Researcher: The target is the DUF1601 domain-containing protein of Coxiella burnetii: MGFNIFLIPIQCAIAKNVERLNPQGIANTLWTLATMNVRRRELEVQGLSDRLLDAVYYNAEQFNSQDIANTLWALAAMGMRWRELEEQGLSDRLLPRLKFF

The starting antibody Fv, numbered sequentially along each chain, is: VH: EVQLVQSGAEVKKPGESLKISCKASGYSFTLYRIGWVRQMPGKGLEWMGIITIRNSDTRYSPSFQGQVTISADKSISTAYLQWSSLKASDTAMYYCARARISSYALAYWGQGTLVTVSS VL: DIQMTQSPSSLSASVGDRVTITCQASQDIFIYLNWYQQKPGKAPKLLIYDADSLQTGVPSRFSGSGSGTDFTLTISSLQPEDIATYYCQQGFPTSPSTFGQGTKVEIK

Structure prediction before any mutation:
Amino acid sequence: MGFNIFLIPIQCAIAKNVERLNPQGIANTLWTLATMNVRRRELEVQGLSDRLLDAVYYNAEQFNSQDIANTLWALAAMGMRWRELEEQGLSDRLLPRLKFF
Amino acid sequence: EVQLVQSGAEVKKPGESLKISCKASGYSFTLYRIGWVRQMPGKGLEWMGIITIRNSDTRYSPSFQGQVTISADKSISTAYLQWSSLKASDTAMYYCARARISSYALAYWGQGTLVTVSS
Amino acid sequence: DIQMTQSPSSLSASVGDRVTITCQASQDIFIYLNWYQQKPGKAPKLLIYDADSLQTGVPSRFSGSGSGTDFTLTISSLQPEDIATYYCQQGFPTSPSTFGQGTKVEIK
Repeated sequence: MGFNIFLIPIQCAIAKNVERLNPQGIANTLWTLATMNVRRRELEVQGLSDRLLDAVYYNAEQFNSQDIANTLWALAAMGMRWRELEEQGLSDRLLPRLKFF
Repeated sequence: EVQLVQSGAEVKKPGESLKISCKASGYSFTLYRIGWVRQMPGKGLEWMGIITIRNSDTRYSPSFQGQVTISADKSISTAYLQWSSLKASDTAMYYCARARISSYALAYWGQGTLVTVSS
Repeated sequence: DIQMTQSPSSLSASVGDRVTITCQASQDIFIYLNWYQQKPGKAPKLLIYDADSLQTGVPSRFSGSGSGTDFTLTISSLQPEDIATYYCQQGFPTSPSTFGQGTKVEIK
């Protein structure tokens, strides 16, 4: 298991705070990880991808259009496929919010 | 006020089936996971498995895979643990517990269901 | 499957003593170690989650530390109501969870 040592403090901070993030916090966290070029594999070895997806699911009804856009862009940039969103139940939670643009 | 209320104690014979329940209230049922924990008389805690309610995904301890079924009914906010054929070695206390959000840490526990299996 | 080895199996201490219980995982579980207290005849109670985060309503004399494979629960000043069995649990998101075997804490 290979670690990027510069990501360990960030991964720990995310793990400690993920359940306290509000919708904007979740979207900003995902957007920041994507713009820092953090790959999905790096999050998966610490179990963080599942936790972040849970947080999106938990907060989906409170996301505004910007939160949704940033979240979808970030997930795509990190390699998430639409089928995976469907399997997680996220497409059903997010699609109704998209209709209100 | 999160509450998990489990079905009452059971006295069964070997070979009988059983389905015990865990009724959740005080929170949005689909947002969390519910786990099941066995405690044999005088013994420690054993993790049996967990269900992710939103997609019905279940994960079992290898020791319990194929031995029990974990399920849920979203319409009545209830999780279940069931056996198709009980053994005397299934005699134990069974707890359901709800995890913290986005987590596998078991924060809220039911009162337990005592299952006794004897000839 | 991840094995959890808890030490000691039991201990006796005086009121006011500092008590330390350790838990070792057979592989790296990052911070995903939780601690529970179980009093006789009661359901377990979550004390510490994610290695060092205190669950709501838990007294501040309880603290957790560690990451990776080695974790510690500390009771800074043991109280009579702390007589219980304590369990660690690894909750790594991609693996089936496991409990340690428990540590019984008694007052001398």

Modeller: All structures and binding changes here are computed predictions, not observations.

Researcher: Using H: and L: for the antibody's chains and no prefix for the target, what do L:Ala51→Trp and L:Phe92→Leu do?

Modeller: This candidate scores far above the start and becomes the best design so far. L:Trp51 only grazes Lys16, and L:Leu92 gives up phenylalanine's contact with Gln46. However, L:Ile31 now meets Cys12, and L:Ser53 hydrogen-bonds to Lys16. The benefit may be indirect, and neither mutation can be credited alone.

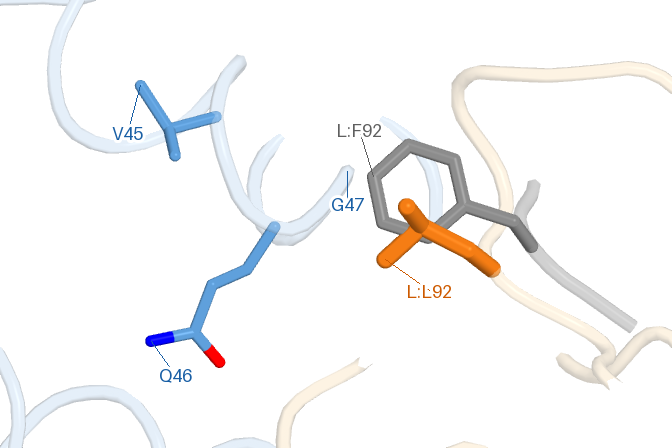
L:Phe92→Leu beside Val45, Gln46 and Gly47, with the old side chain gray, the new orange and target residues blue. In every panel, a dashed line is a polar contact in that particular model; a bond that most other predictions lack is treated as absent in the text.

Researcher: What about H:Leu31→Glu with L:Asp52→Tyr?

Modeller: Predicted binding is greatly reduced, so both are discarded. No reliable pose emerges, but putting a charge where leucine lay against Tyr57 and Tyr58 could be costly, as could removing L:Asp52's salt bridge to Lys16.

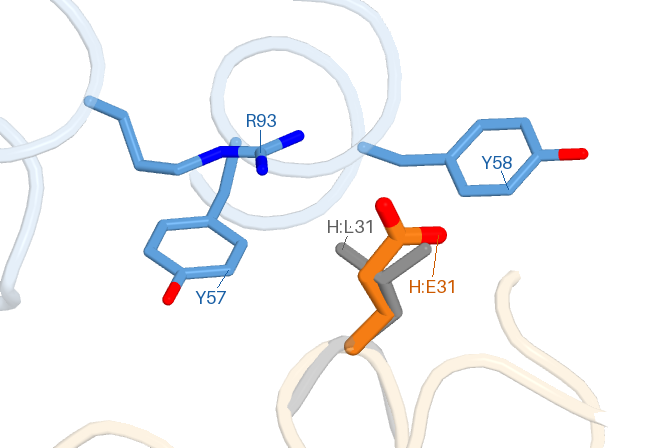
H:Leu31→Glu overlaid on the earlier pose, beside Tyr57, Tyr58 and Arg93.

Researcher: And H:Ser102→Phe with L:Ser53→Asp?

Modeller: They are predicted to improve binding, and both carry forward. H:Phe102 trades serine's hydrogen bond to the Ala55 backbone for broad packing across Val18, Glu19, Arg51, Asp54, Ala55 and Tyr58. L:Asp53 turns a hydrogen bond with Lys16 into a salt bridge. Surface burial and charge pairing may both contribute.

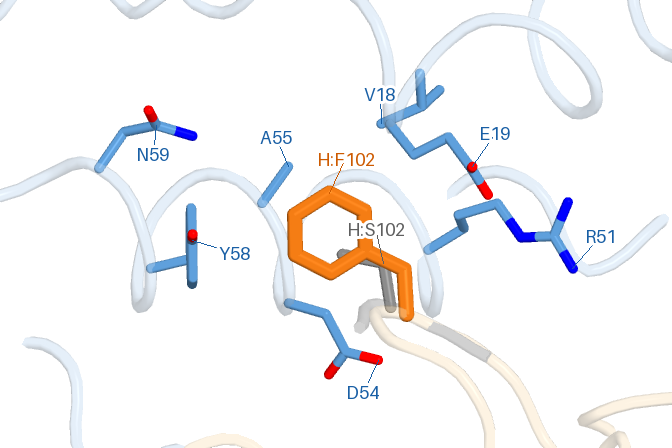
H:Ser102→Phe among Val18, Glu19, Arg51, Asp54, Ala55 and Tyr58.

Researcher: How do H:Ser103→Gln and L:Pro93→Val fare?

Modeller: Predicted binding is essentially unchanged, so neither is adopted. Glutamine reaches further, hydrogen-bonding to Glu19 and resting against Arg51, but H:Phe102 loses its backbone hydrogen bond to Arg51. Valine touches Gly47 and Asp50, as proline did.

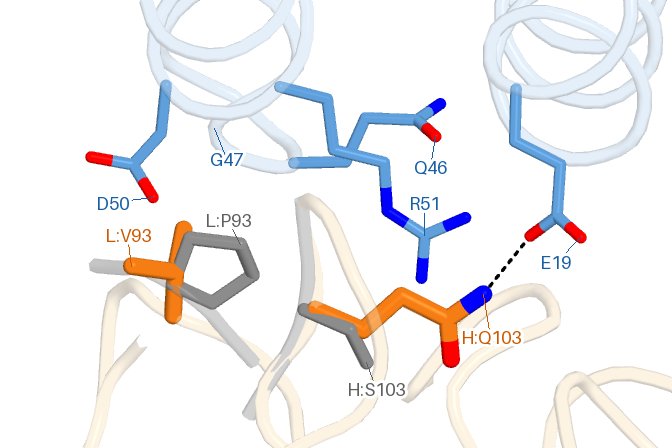
L:Pro93→Val and H:Ser103→Gln near Glu19, Gly47, Asp50 and Arg51.

Researcher: Suppose H:Ser103→Gln comes with H:Leu31→Phe and L:Thr94→Ile?

Modeller: That is predicted to stabilize the complex, giving the new best design so far. H:Phe31 keeps Tyr57 and Tyr58 and reaches Arg93. L:Ile94 meets Gln46, whereas threonine only brushed Glu44 and Val45. H:Gln103 repeats its earlier trade, so the added hydrophobic packing may explain the gain, though no mutation is isolated.

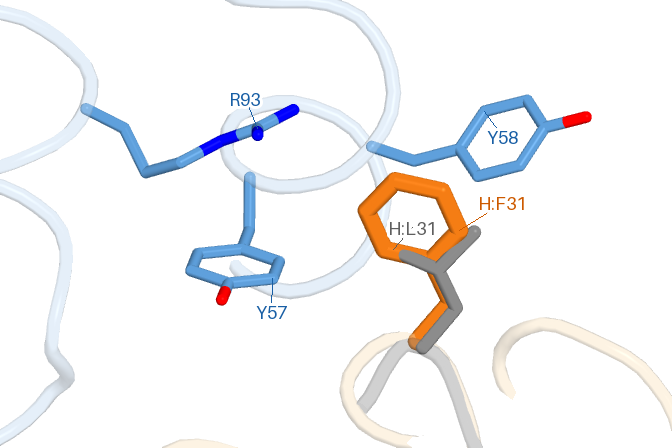
H:Leu31→Phe beside Tyr57, Tyr58 and Arg93.

Researcher: What follows from H:Phe31→Leu, H:Phe102→Met and L:Tyr32→Phe?

Modeller: The candidate scores below the best design so far and is dropped. H:Leu31 loses Arg93, H:Met102 loses Arg51, and L:Phe32, lacking the hydroxyl, no longer hydrogen-bonds to Gln46. Any of these could matter.

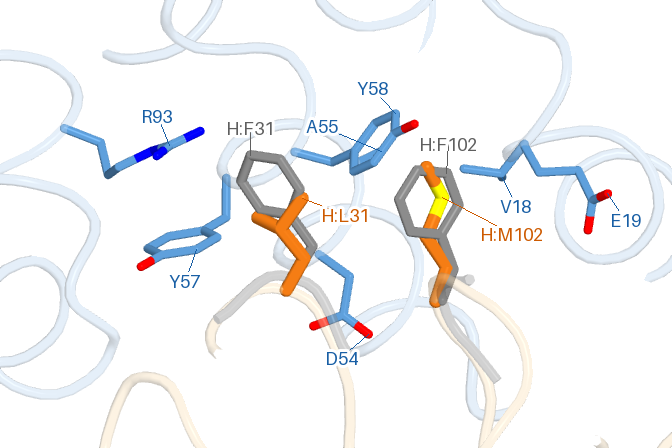
H:Phe102→Met and H:Phe31→Leu near Val18, Glu19, Tyr57, Tyr58 and Arg93.

Researcher: And H:Arg54→Phe with H:Phe102→Tyr?

Modeller: They are predicted to impair binding, and neither stays. H:Phe54 still touches Tyr57 but cannot replace arginine's salt bridge to Asp54 or its hydrogen bonds to Gln88. That probably outweighs H:Tyr102's new hydrogen bond to Asn59.

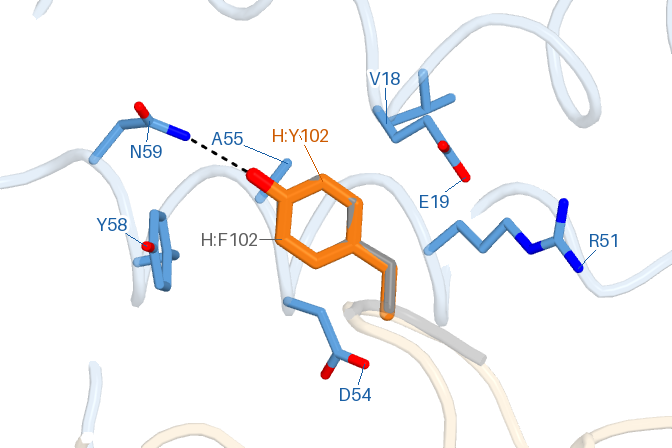
H:Phe102→Tyr near Val18, Glu19, Tyr58 and Asn59.

Researcher: What about H:Ile101→Val with the framework mutation L:Tyr49→Lys?

Modeller: Predicted binding is reduced, so both are set aside. Tyrosine only skimmed Glu19; lysine forms a salt bridge with it but sits near the positive Arg51. The pose shifts, with H:Val101 meeting Tyr57 as well as Tyr58 while H:Thr30 and H:Phe31 lose Tyr57. Repulsion or repositioning may be responsible.

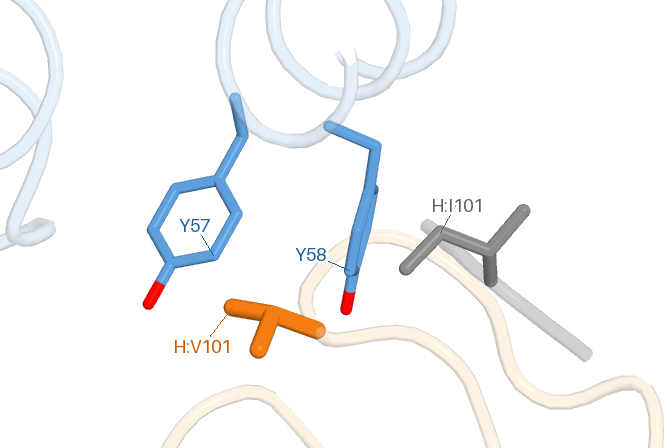
H:Ile101→Val beside Tyr57 and Tyr58, with the old binder overlaid on the new pose.

Researcher: How do H:Arg54→Asn and H:Tyr104→His compare?

Modeller: They are predicted to destabilize the complex severely and are rejected. Neither shorter side chain holds the target steadily, and the pose moves. Arginine's links to Asp54, Tyr57 and Gln88 vanish along with tyrosine's hydrogen bond to Asp50, suggesting that this network anchors the heavy chain.

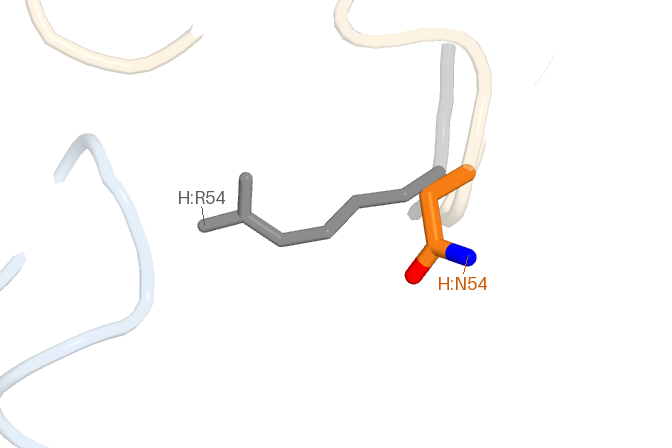
H:Arg54→Asn, with the old binder overlaid on the new pose and no target residue close enough to draw.

Researcher: And H:Arg33→Ser with L:Asp52→Ser?

Modeller: This candidate scores far below the best design so far, which stands. H:Ser33 loses the salt bridges to Asp50 and Asp54, while L:Ser52 holds Lys16 by a hydrogen bond instead of a salt bridge. Small polar groups appear to be poor substitutes for these charges.

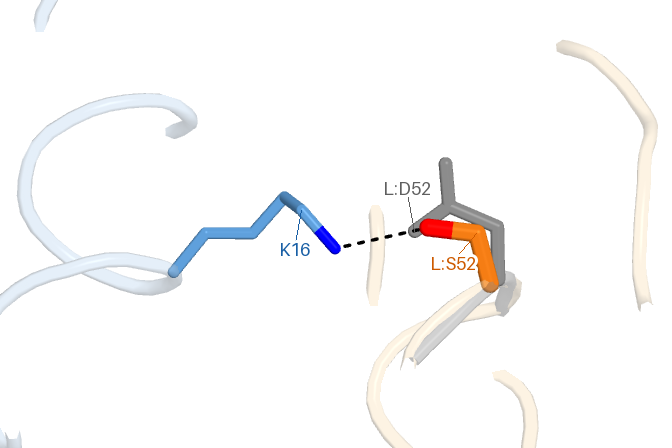
L:Asp52→Ser beside Lys16.

Researcher: What happens with the reversions H:Phe102→Ser and L:Asp53→Ser?

Modeller: Predicted binding is reduced, so phenylalanine and aspartate remain. H:Ser102 reaches only Arg51 and Asp54, and L:Ser53 returns to hydrogen-bonding with Lys16. This supports the earlier gain without separating its causes.

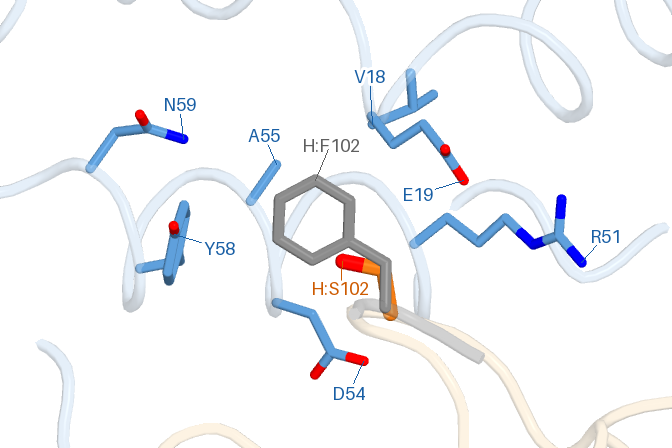
H:Phe102→Ser near Val18, Arg51, Asp54 and Tyr58.

Researcher: What of H:Asp57→Tyr, H:Ile101→Pro and L:Ile94→Thr?

Modeller: Together they are predicted to impair binding and are dropped. Neither residue at H:57 makes steady contact. Proline loses isoleucine's hold on Tyr58, and L:Thr94 no longer lies against Gln46, so lost packing is a plausible cause.

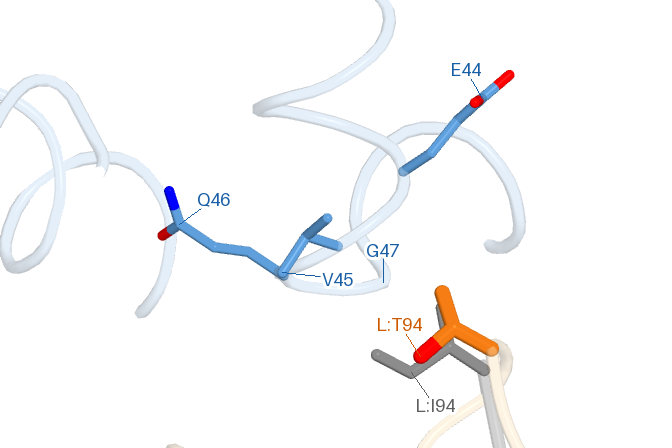
L:Ile94→Thr beside Glu44, Val45, Gln46 and Gly47.

Researcher: And H:Phe31→His with H:Phe102→Tyr?

Modeller: The pair scores below the best design so far and is not kept. The more polar histidine retains Tyr58 but loses Tyr57 and Arg93. H:Tyr102 preserves the ring's contacts and hydrogen-bonds to Asn59, making H:His31 the likelier cause.

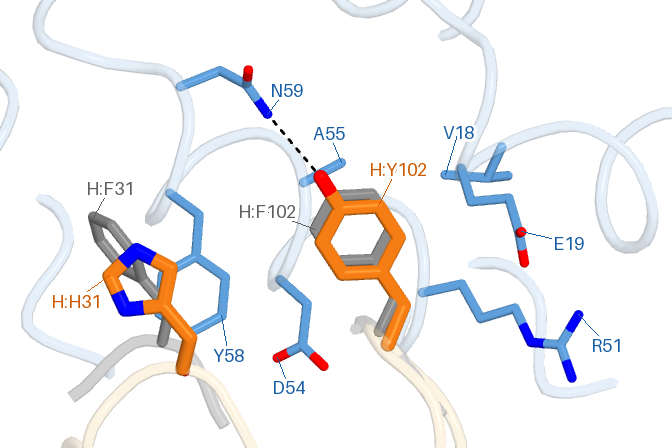
H:Phe102→Tyr and H:Phe31→His with Val18, Glu19, Tyr58 and Asn59.

Researcher: Suppose H:Phe102→Tyr comes with L:Phe30→Thr?

Modeller: Predicted binding is about the same, so the best design so far stays. H:Tyr102 again adds the Asn59 hydrogen bond, while the smaller L:Thr30 keeps Cys12 but loses Ile8, Val45 and Gln46. Both mutations may be tolerated, or their effects may cancel.

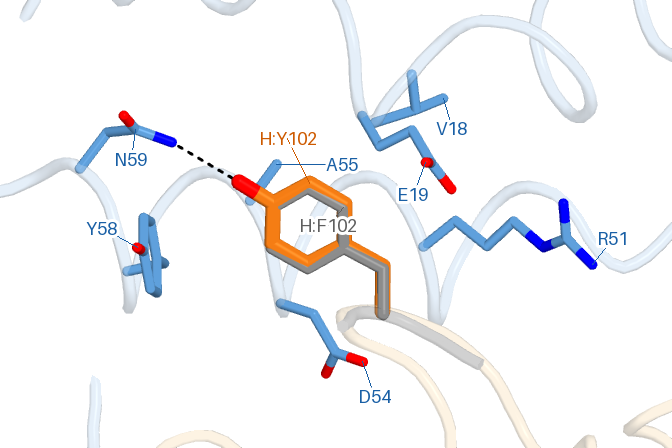
H:Phe102→Tyr among Val18, Arg51, Tyr58 and Asn59.

Researcher: How about H:Phe31→Leu, H:Phe102→Asn and L:Ile31→Pro?

Modeller: They are predicted to impair binding greatly, and none is retained. Without a trustworthy pose, the explanation is tentative. Both heavy-chain rings against Tyr58 disappear, and proline may distort the loop where L:Ile31 met Cys12, Ala15 and Lys16.

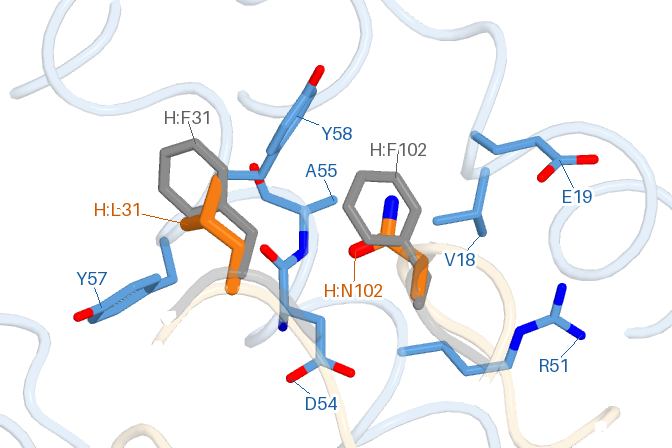
H:Phe102→Asn and H:Phe31→Leu near Val18, Glu19, Tyr57 and Tyr58.

Researcher: And L:Asp52→Gly with L:Ile94→Phe?

Modeller: This candidate scores far below the best design so far and is discarded. Its pose is also uncertain. Glycine cannot form the salt bridge to Lys16, and phenylalanine may be too bulky where isoleucine met Gln46.

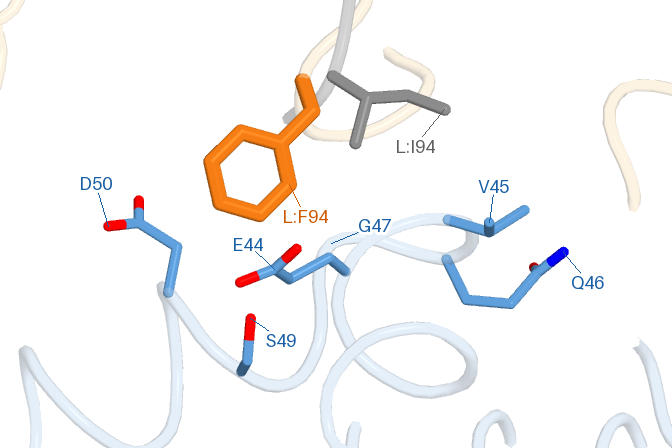
L:Ile94→Phe near Glu44, Val45, Gln46 and Asp50.

Researcher: What do L:Asp50→Asn and L:Asp53→Asn do?

Modeller: Predicted binding is sharply reduced, so the aspartates stay. L:Asn50 loses the salt bridge to Arg51 and the backbone hydrogen bond to Lys16, while L:Asn53 loses its salt bridge to Lys16. Asparagine is nearly aspartate's size but neutral, which points to charge as the important feature.

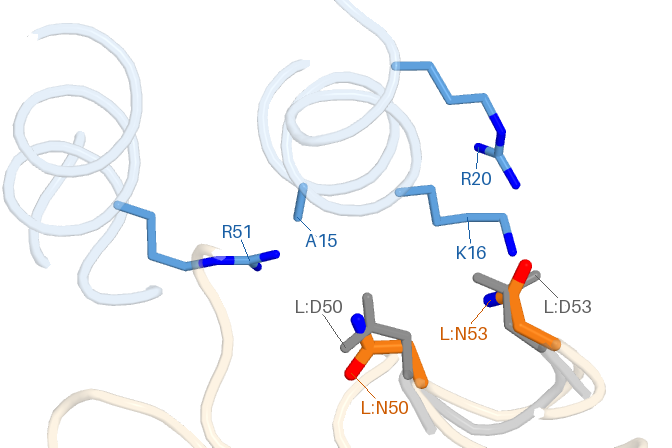
L:Asp50→Asn and L:Asp53→Asn beside Ala15, Lys16, Arg20 and Arg51.

Researcher: Which design is best overall?

Modeller: The one carrying H:Leu31→Phe, H:Ser102→Phe, H:Ser103→Gln, L:Ala51→Trp, L:Ser53→Asp, L:Phe92→Leu and L:Thr94→Ile. It scores far above the start, with a confidently predicted interface: VH: EVQLVQSGAEVKKPGESLKISCKASGYSFTFYRIGWVRQMPGKGLEWMGIITIRNSDTRYSPSFQGQVTISADKSISTAYLQWSSLKASDTAMYYCARARIFQYALAYWGQGTLVTVSS VL: DIQMTQSPSSLSASVGDRVTITCQASQDIFIYLNWYQQKPGKAPKLLIYDWDDLQTGVPSRFSGSGSGTDFTLTISSLQPEDIATYYCQQGLPISPSTFGQGTKVEIK

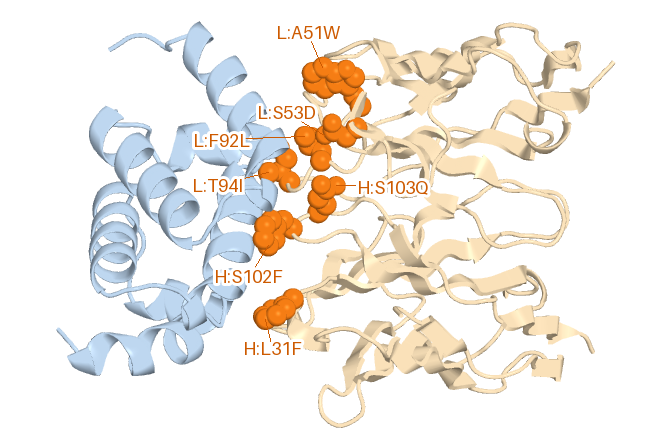
The final complex, with the target pale blue, the binder pale orange and side chains that differ from the start as orange spheres.

Researcher: What does this target want from a binder?

Modeller: The predictions favor matched charges around aromatic packing, though mutations come in groups and individual roles are inferred. Acidic L:Asp50, L:Asp52 and L:Asp53 face Lys16 and Arg51. Basic H:Arg33 and H:Arg54 engage the patch formed by Asp50 and Asp54, supported by a hydrogen bond from H:Tyr104, while H:Arg100 pairs with Glu19.

For packing, they favor phenylalanine at H:31 against Tyr57, Tyr58 and Arg93, and an aromatic ring at H:102 between Val18 and Tyr58, where tyrosine may also serve. Isoleucines suit H:101, L:31 and L:94. They argue against neutralizing the charged anchors, placing a positive charge near Arg51, or swapping these packing residues for small or strongly polar side chains or proline.